The surface to keep in view is a short beta strand with a phenylalanine-rich patch beside it and charged residues around the rim. It belongs to our target, a plant leucine-rich repeat domain from Pentapetalae, and we cover it with a 75-residue minibinder.

Here is the target: MLKLRWTNLSGLVPLFLSQLTNLNFLDLSFNNLTGSITLELAKLTKLGALHLDRNKLIGTIPESFGAFIENDPDLYLSHNRLTGDIPKSLGYIKFTVIDFSRNQLTGDFSMFFWDK

And here is the starting binder: MSKEMKKLVKKSVKTVLEHGFTEIAPLVFVHKKSKRITLYLKLEGETMHVTVDRNGKKRLFIFNLTEENIQILVQ

Here is the predicted structure of the unmutated complex.
């Protein structure tokens, strides 16, 4: 478990976090993180929850996040500047909570409502 | 709730009904054929909260309600 909420982090999501592959919880919310979400975060396939909400993240949600099907984490991405379509690969993940609000995301949100 | 949001909510209801659901209470829908899927819609400002209850297992999806998103809500 790694909680860095409200720690005044700035710059990019630290790439070294993708090496901590045994993490079951990562919270980077309420910081000043910028730039795109690194696709290597998908290596954290043991996460039960990922909090990236309330930052200044830009770009798209990586297609590599489909790898989270391994453990179906709750995903909190709200209050960022994310754009583009939500990756179709996320539609196979059976998470309990997913929050994409307060971004500029588009795409087919119905893929989360139905079993596949 | 703004006039724009009221229009979007009405469109959301229409979309849900067109996909085989029956409204059993305000913004609560049951799938006609299966009767095992219940949708609970709640609007907080411009943010739509959708709870999908499938045989007692609940999943929560949270997104901004927009004209574009309504058309894909129940696809």

Every structure here is modelled, and every verdict on binding is a prediction from those models, not a measurement.

Binder Leu60 and Ile62 pair their backbone with the target's, between Thr96 and Ser101. From the same binder strand, Phe61 and Phe63 reach into the patch formed by target Phe109, Phe112 and Phe113. Each trial starts from the best design so far.

With Arg54Leu, Phe61Met and Gln75Lys, the binder likely ranks alongside the starting design. Leu54 still touches target Asp115 but cannot keep arginine's salt bridge. Met61 keeps the phenylalanine's partners and adds target Phe109, while Lys75 makes no lasting contact. Gains and losses may cancel, and none of these substitutions is kept.

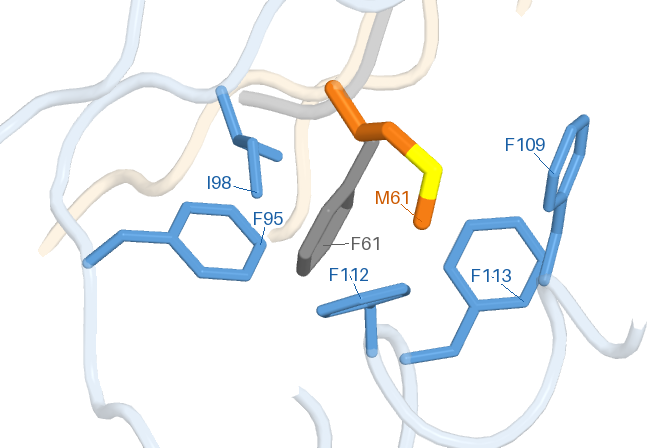
Phe61Met, old side chain gray and new orange, with target Phe95, Ile98, Phe109, Phe112 and Phe113 in blue. Here and below, any dashes link polar atoms that lie close in one sampled model; a bond that most other predictions lack is treated as absent in the text.

On the next prediction, Arg54Tyr would make binding stronger. Arginine forms a salt bridge with target Asp115 and a hydrogen bond to the backbone of Phe113, whereas tyrosine simply rests against Asp115. The contacts don't explain the gain, but Tyr54 goes forward.

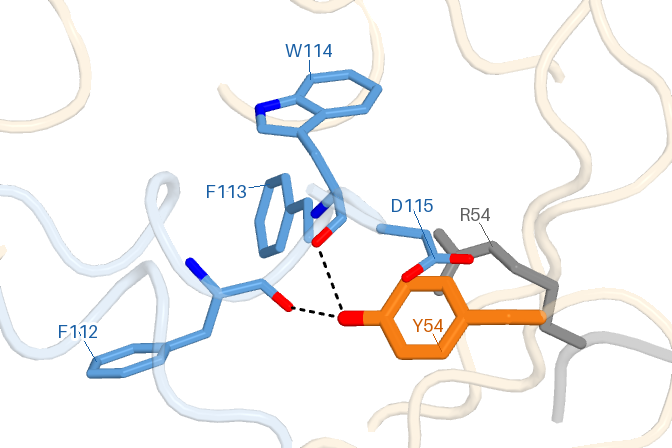
Arg54Tyr beside target Phe112, Phe113, Trp114 and Asp115.

With Arg36Asn, Leu39Gln and Ile72Tyr in place, the target is predicted to be engaged far better. On a binder helix, Tyr72 keeps isoleucine's contacts with target Gly107 and Asp108 and also reaches Phe109, a natural partner for an aromatic ring. Gln39 only grazes target Phe113, where leucine packed, and position 36 has no stable contact either way. We can't apportion the credit, and all three are kept.

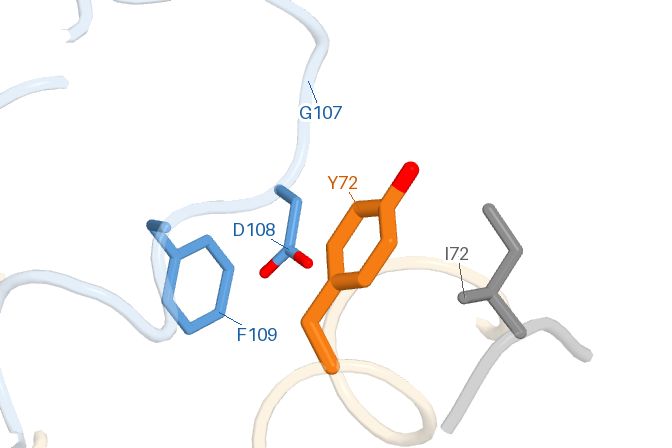
Ile72Tyr near target Gly107, Asp108 and Phe109, with the old binder overlaid on the new pose.

There is reason to expect that Tyr72His makes binding weaker. Histidine stays against target Asp108 and Phe109 and hydrogen bonds to the backbone of Gly107, but binder Gln75 loses its hydrogen bond to target Ser110. Perhaps the smaller, more polar ring covers this spot less well.

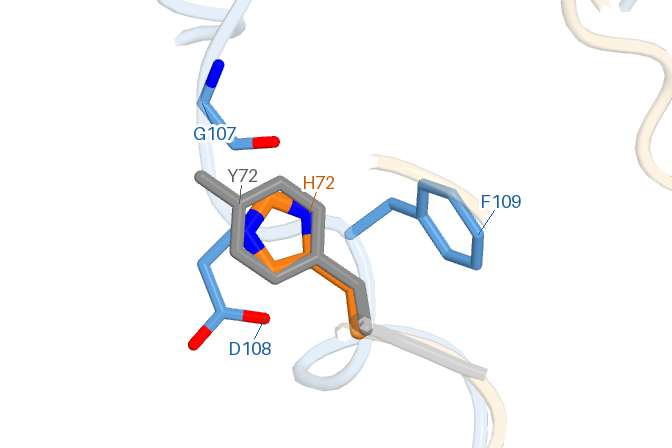
Tyr72His with target Gly107, Asp108 and Phe109.

Together, Phe61Tyr, Phe63Tyr and Tyr72Ser are predicted to render the binder far less potent. No reliable pose emerges, so we have only the old contacts to reason from. Two hydroxyls would enter a hydrophobic patch, and position 72 would lose its ring. Either could be costly.

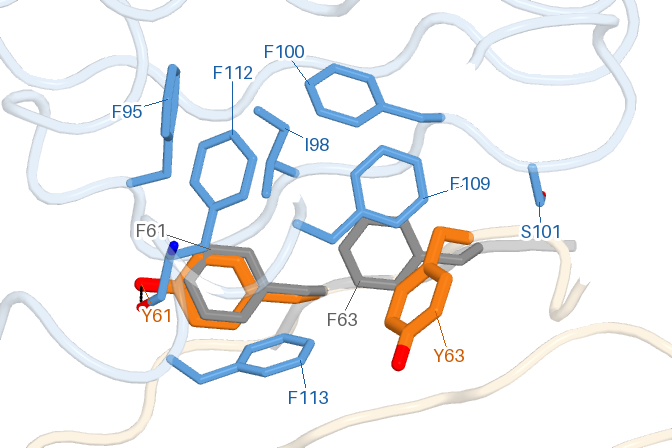
Phe63Tyr and Phe61Tyr among target residues including Ile98, Phe100, Phe109 and Phe113.

Between the best design so far and the Ile62Leu variant, neither is the better predicted binder. Both pair with the backbone of target Ile98, Phe100 and Ser101 and lie against Asp99. That fits a position working largely through its main chain, and Ile62 stays.

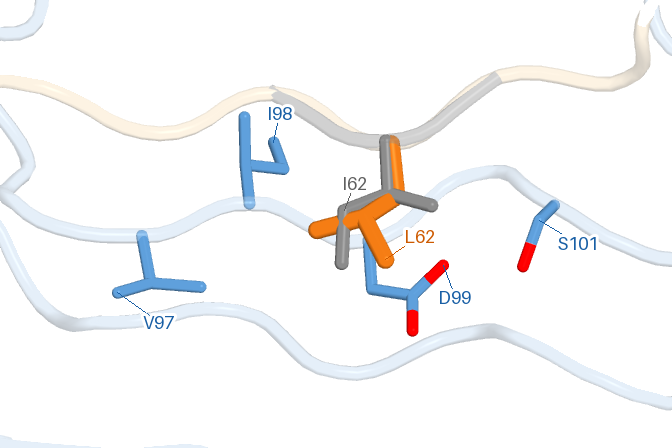
Ile62Leu along target Val97, Ile98, Asp99 and Ser101.

With Gln39Glu, Phe63His and Tyr72Arg, the binder likely ranks below the best design so far. Arg72 gains a salt bridge to target Asp108, but binder Gln75 loses its hydrogen bonds to Asp108 and Ser110. His63 gives up target Ile86, and position 39 remains marginal. The new charge pair apparently fails to offset the other changes.

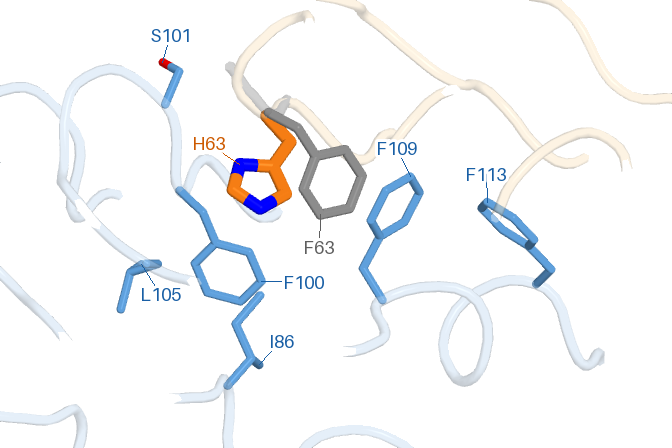
Phe63His among target residues including Ile86, Phe100 and Phe109.

By prediction, Thr47Lys, Lys58Met and Ile62Val would make binding far weaker. The binder can no longer be placed with confidence. Thr47 sat near target Arg102, where lysine might be repelled, Lys58 brushed target Thr96, and Ile62 belonged to the strand pairing. We can't single out a cause.

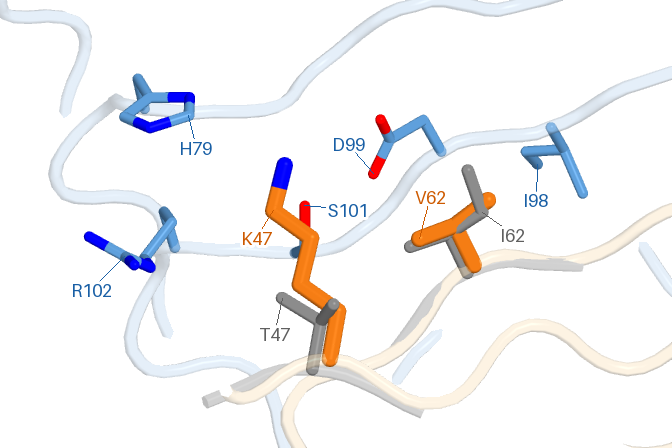
Ile62Val and Thr47Lys with target His79, Ile98, Asp99, Ser101 and Arg102.

With Leu60Gly in place, the modelled target is engaged far worse. The backbone hydrogen bonds to target Thr96 and Ile98 survive, while the packing against Val97 disappears. Glycine is also very flexible, so it may loosen the pairing strand.

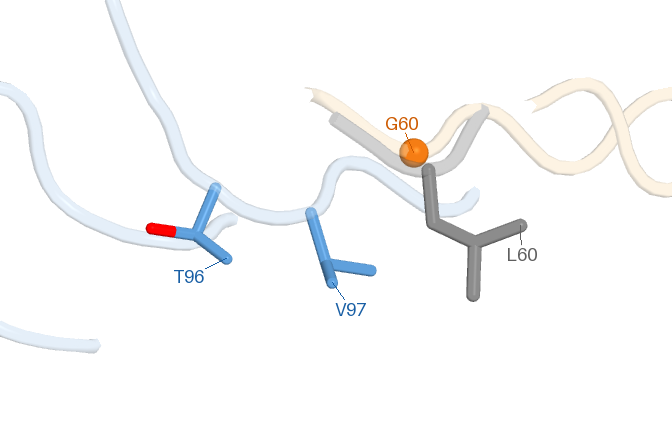
Leu60Gly opposite target Thr96 and Val97.

We can expect Arg59Ala to weaken binding. Arginine lies against target Lys94 and Phe95, despite sharing the lysine's charge, while alanine only skims Phe95 and Thr96. The long side chain's packing seems to outweigh the repulsion.

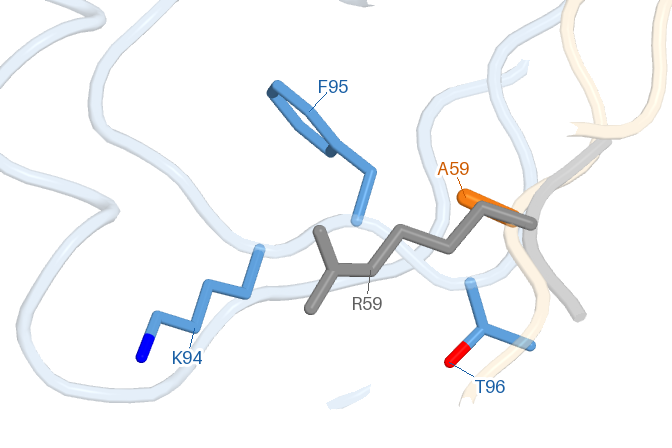
Arg59Ala beside target Lys94, Phe95 and Thr96.

Lys58Asp renders the binder less potent in the prediction. Both residues scarcely reach target Thr96, so the contacts offer no explanation, although aspartate is generally a poor strand former.

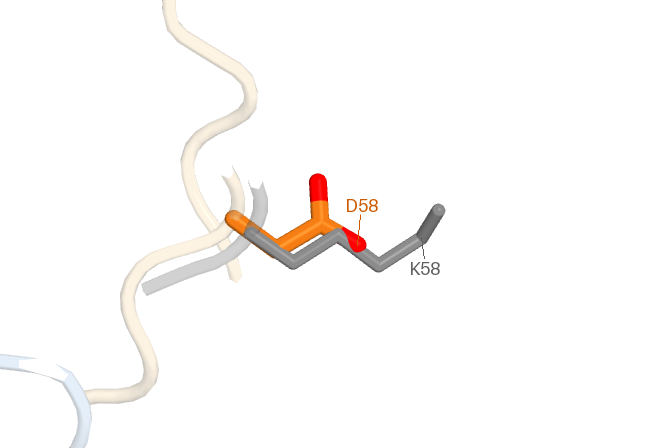
Lys58Asp, with no target residue close enough to draw.

Of the best design so far and the Gln39Leu variant, the better predicted binder is the former, by far. Glutamine hardly meets target Phe113, yet restoring the original leucine leaves no trustworthy pose. Earlier designs accommodated leucine, so the effect probably depends on the surrounding substitutions.

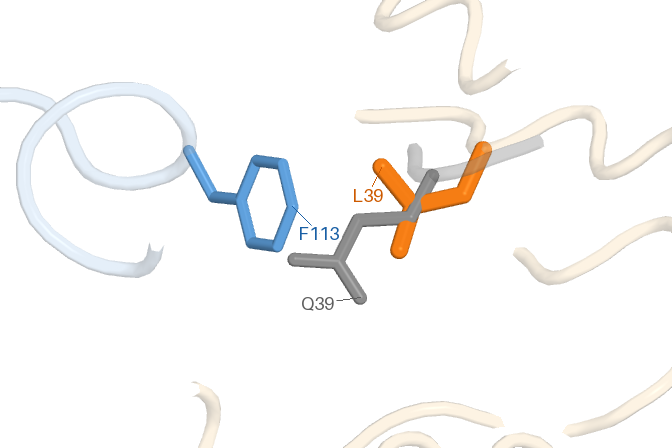
Gln39Leu near target Phe113.

With Ile37Ser, Phe63Asp and Tyr72Trp, the binder likely ranks far below the best design so far. The pose shifts. Ser37 hydrogen bonds to target Asp115, but Asp63 loses the ring's packing on target Ile86, Phe100 and Phe109, and Trp72 retains only Asp108. A charge facing the hydrophobic patch is a plausible cause, though it isn't tested alone.

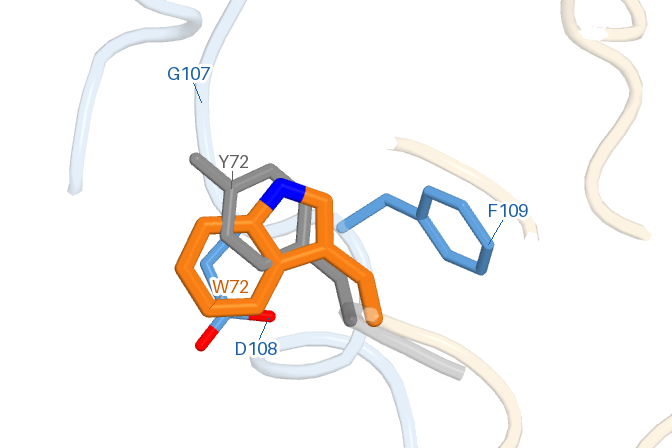
Tyr72Trp with target Gly107, Asp108 and Phe109.

On the next prediction, Tyr54Glu would make binding far stronger. Tyrosine, which by now hydrogen bonds to the backbone of target Phe112, gives way to a glutamate that forms a salt bridge with target Lys94. The like-charge approach between that lysine and binder Arg59 also disappears. Better charge balance probably outweighs having target Asp115 nearby, and Glu54 is kept.

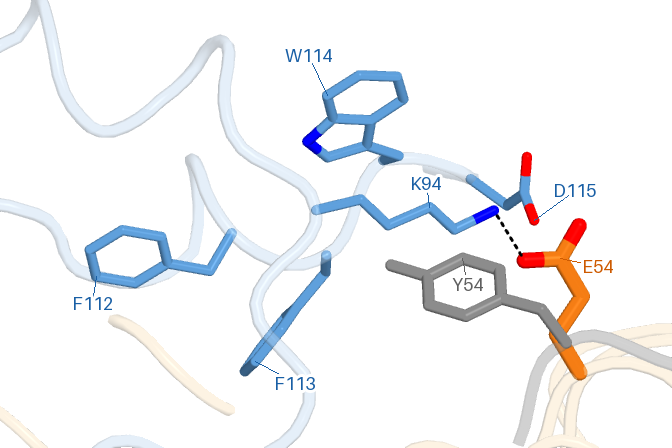
Tyr54Glu with target Lys94, Phe112, Phe113, Trp114 and Asp115.

With Leu60Ile in place, the target is expected to be engaged less well. Isoleucine recovers the contact with target Val97, which leucine lost when Glu54 arrived, so that contact alone seems not to decide matters. Meanwhile binder Glu54 and Arg59 both let go of target Lys94, which may explain the decline.

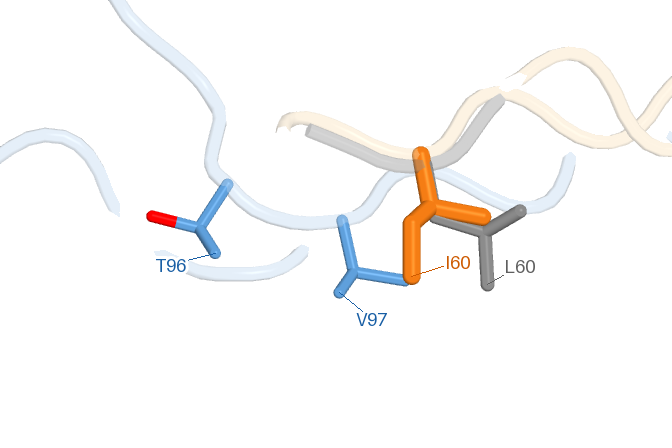
Leu60Ile opposite target Thr96 and Val97.

There is reason to expect that Phe61Val makes binding far weaker. Valine keeps target Phe112 but trades Ile98 and Phe113 for Phe95 and Phe100, and the contacts with Lys94 are lost again. A small branched side chain probably cannot fill the space the ring occupied.

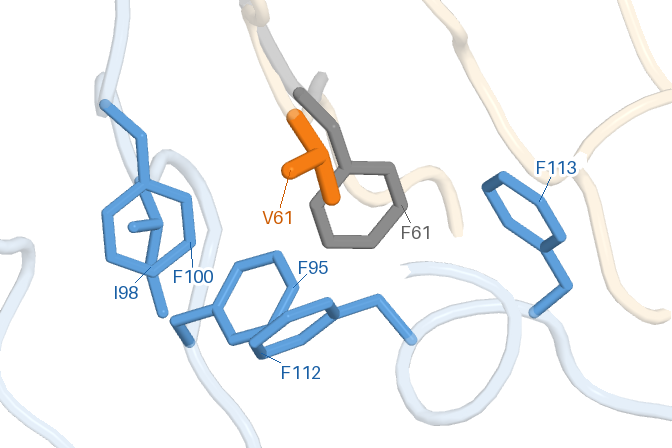
Phe61Val among target Phe95, Ile98, Phe100, Phe112 and Phe113.

The best design overall carries Arg36Asn, Leu39Gln, Arg54Glu and Ile72Tyr. It is predicted to bind far better than the start, with a confidently modelled interface.

Here is its sequence: MSKEMKKLVKKSVKTVLEHGFTEIAPLVFVHKKSKNITQYLKLEGETMHVTVDENGKKRLFIFNLTEENIQYLVQ

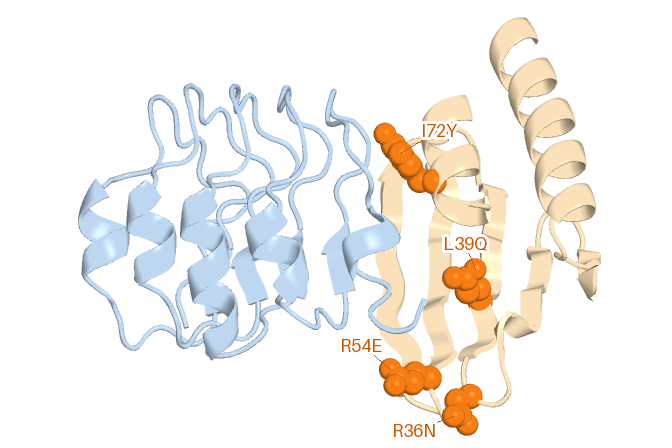
The whole final complex, target pale blue and binder pale orange, with side chains that differ from the start as orange spheres.

So what does this target want? The predictions favor a binder strand paired with the target's, with leucine at 60 and isoleucine or leucine at 62. They favor phenylalanines at binder positions 61 and 63 in the hydrophobic patch, and tyrosine at 72 across target Gly107 to Phe109. At the rim, they favor binder Glu54 and the long Arg59 meeting target Lys94. Binder Gln39 and Lys58 are worth keeping, though they hardly touch the target. The substitutions to avoid are glycine or isoleucine at 60, a small residue at 59 or 61, histidine at 72, aspartate at 58 and a return to leucine at 39. Polar groups at 63 also look unfavorable, though that evidence comes only from combined substitutions.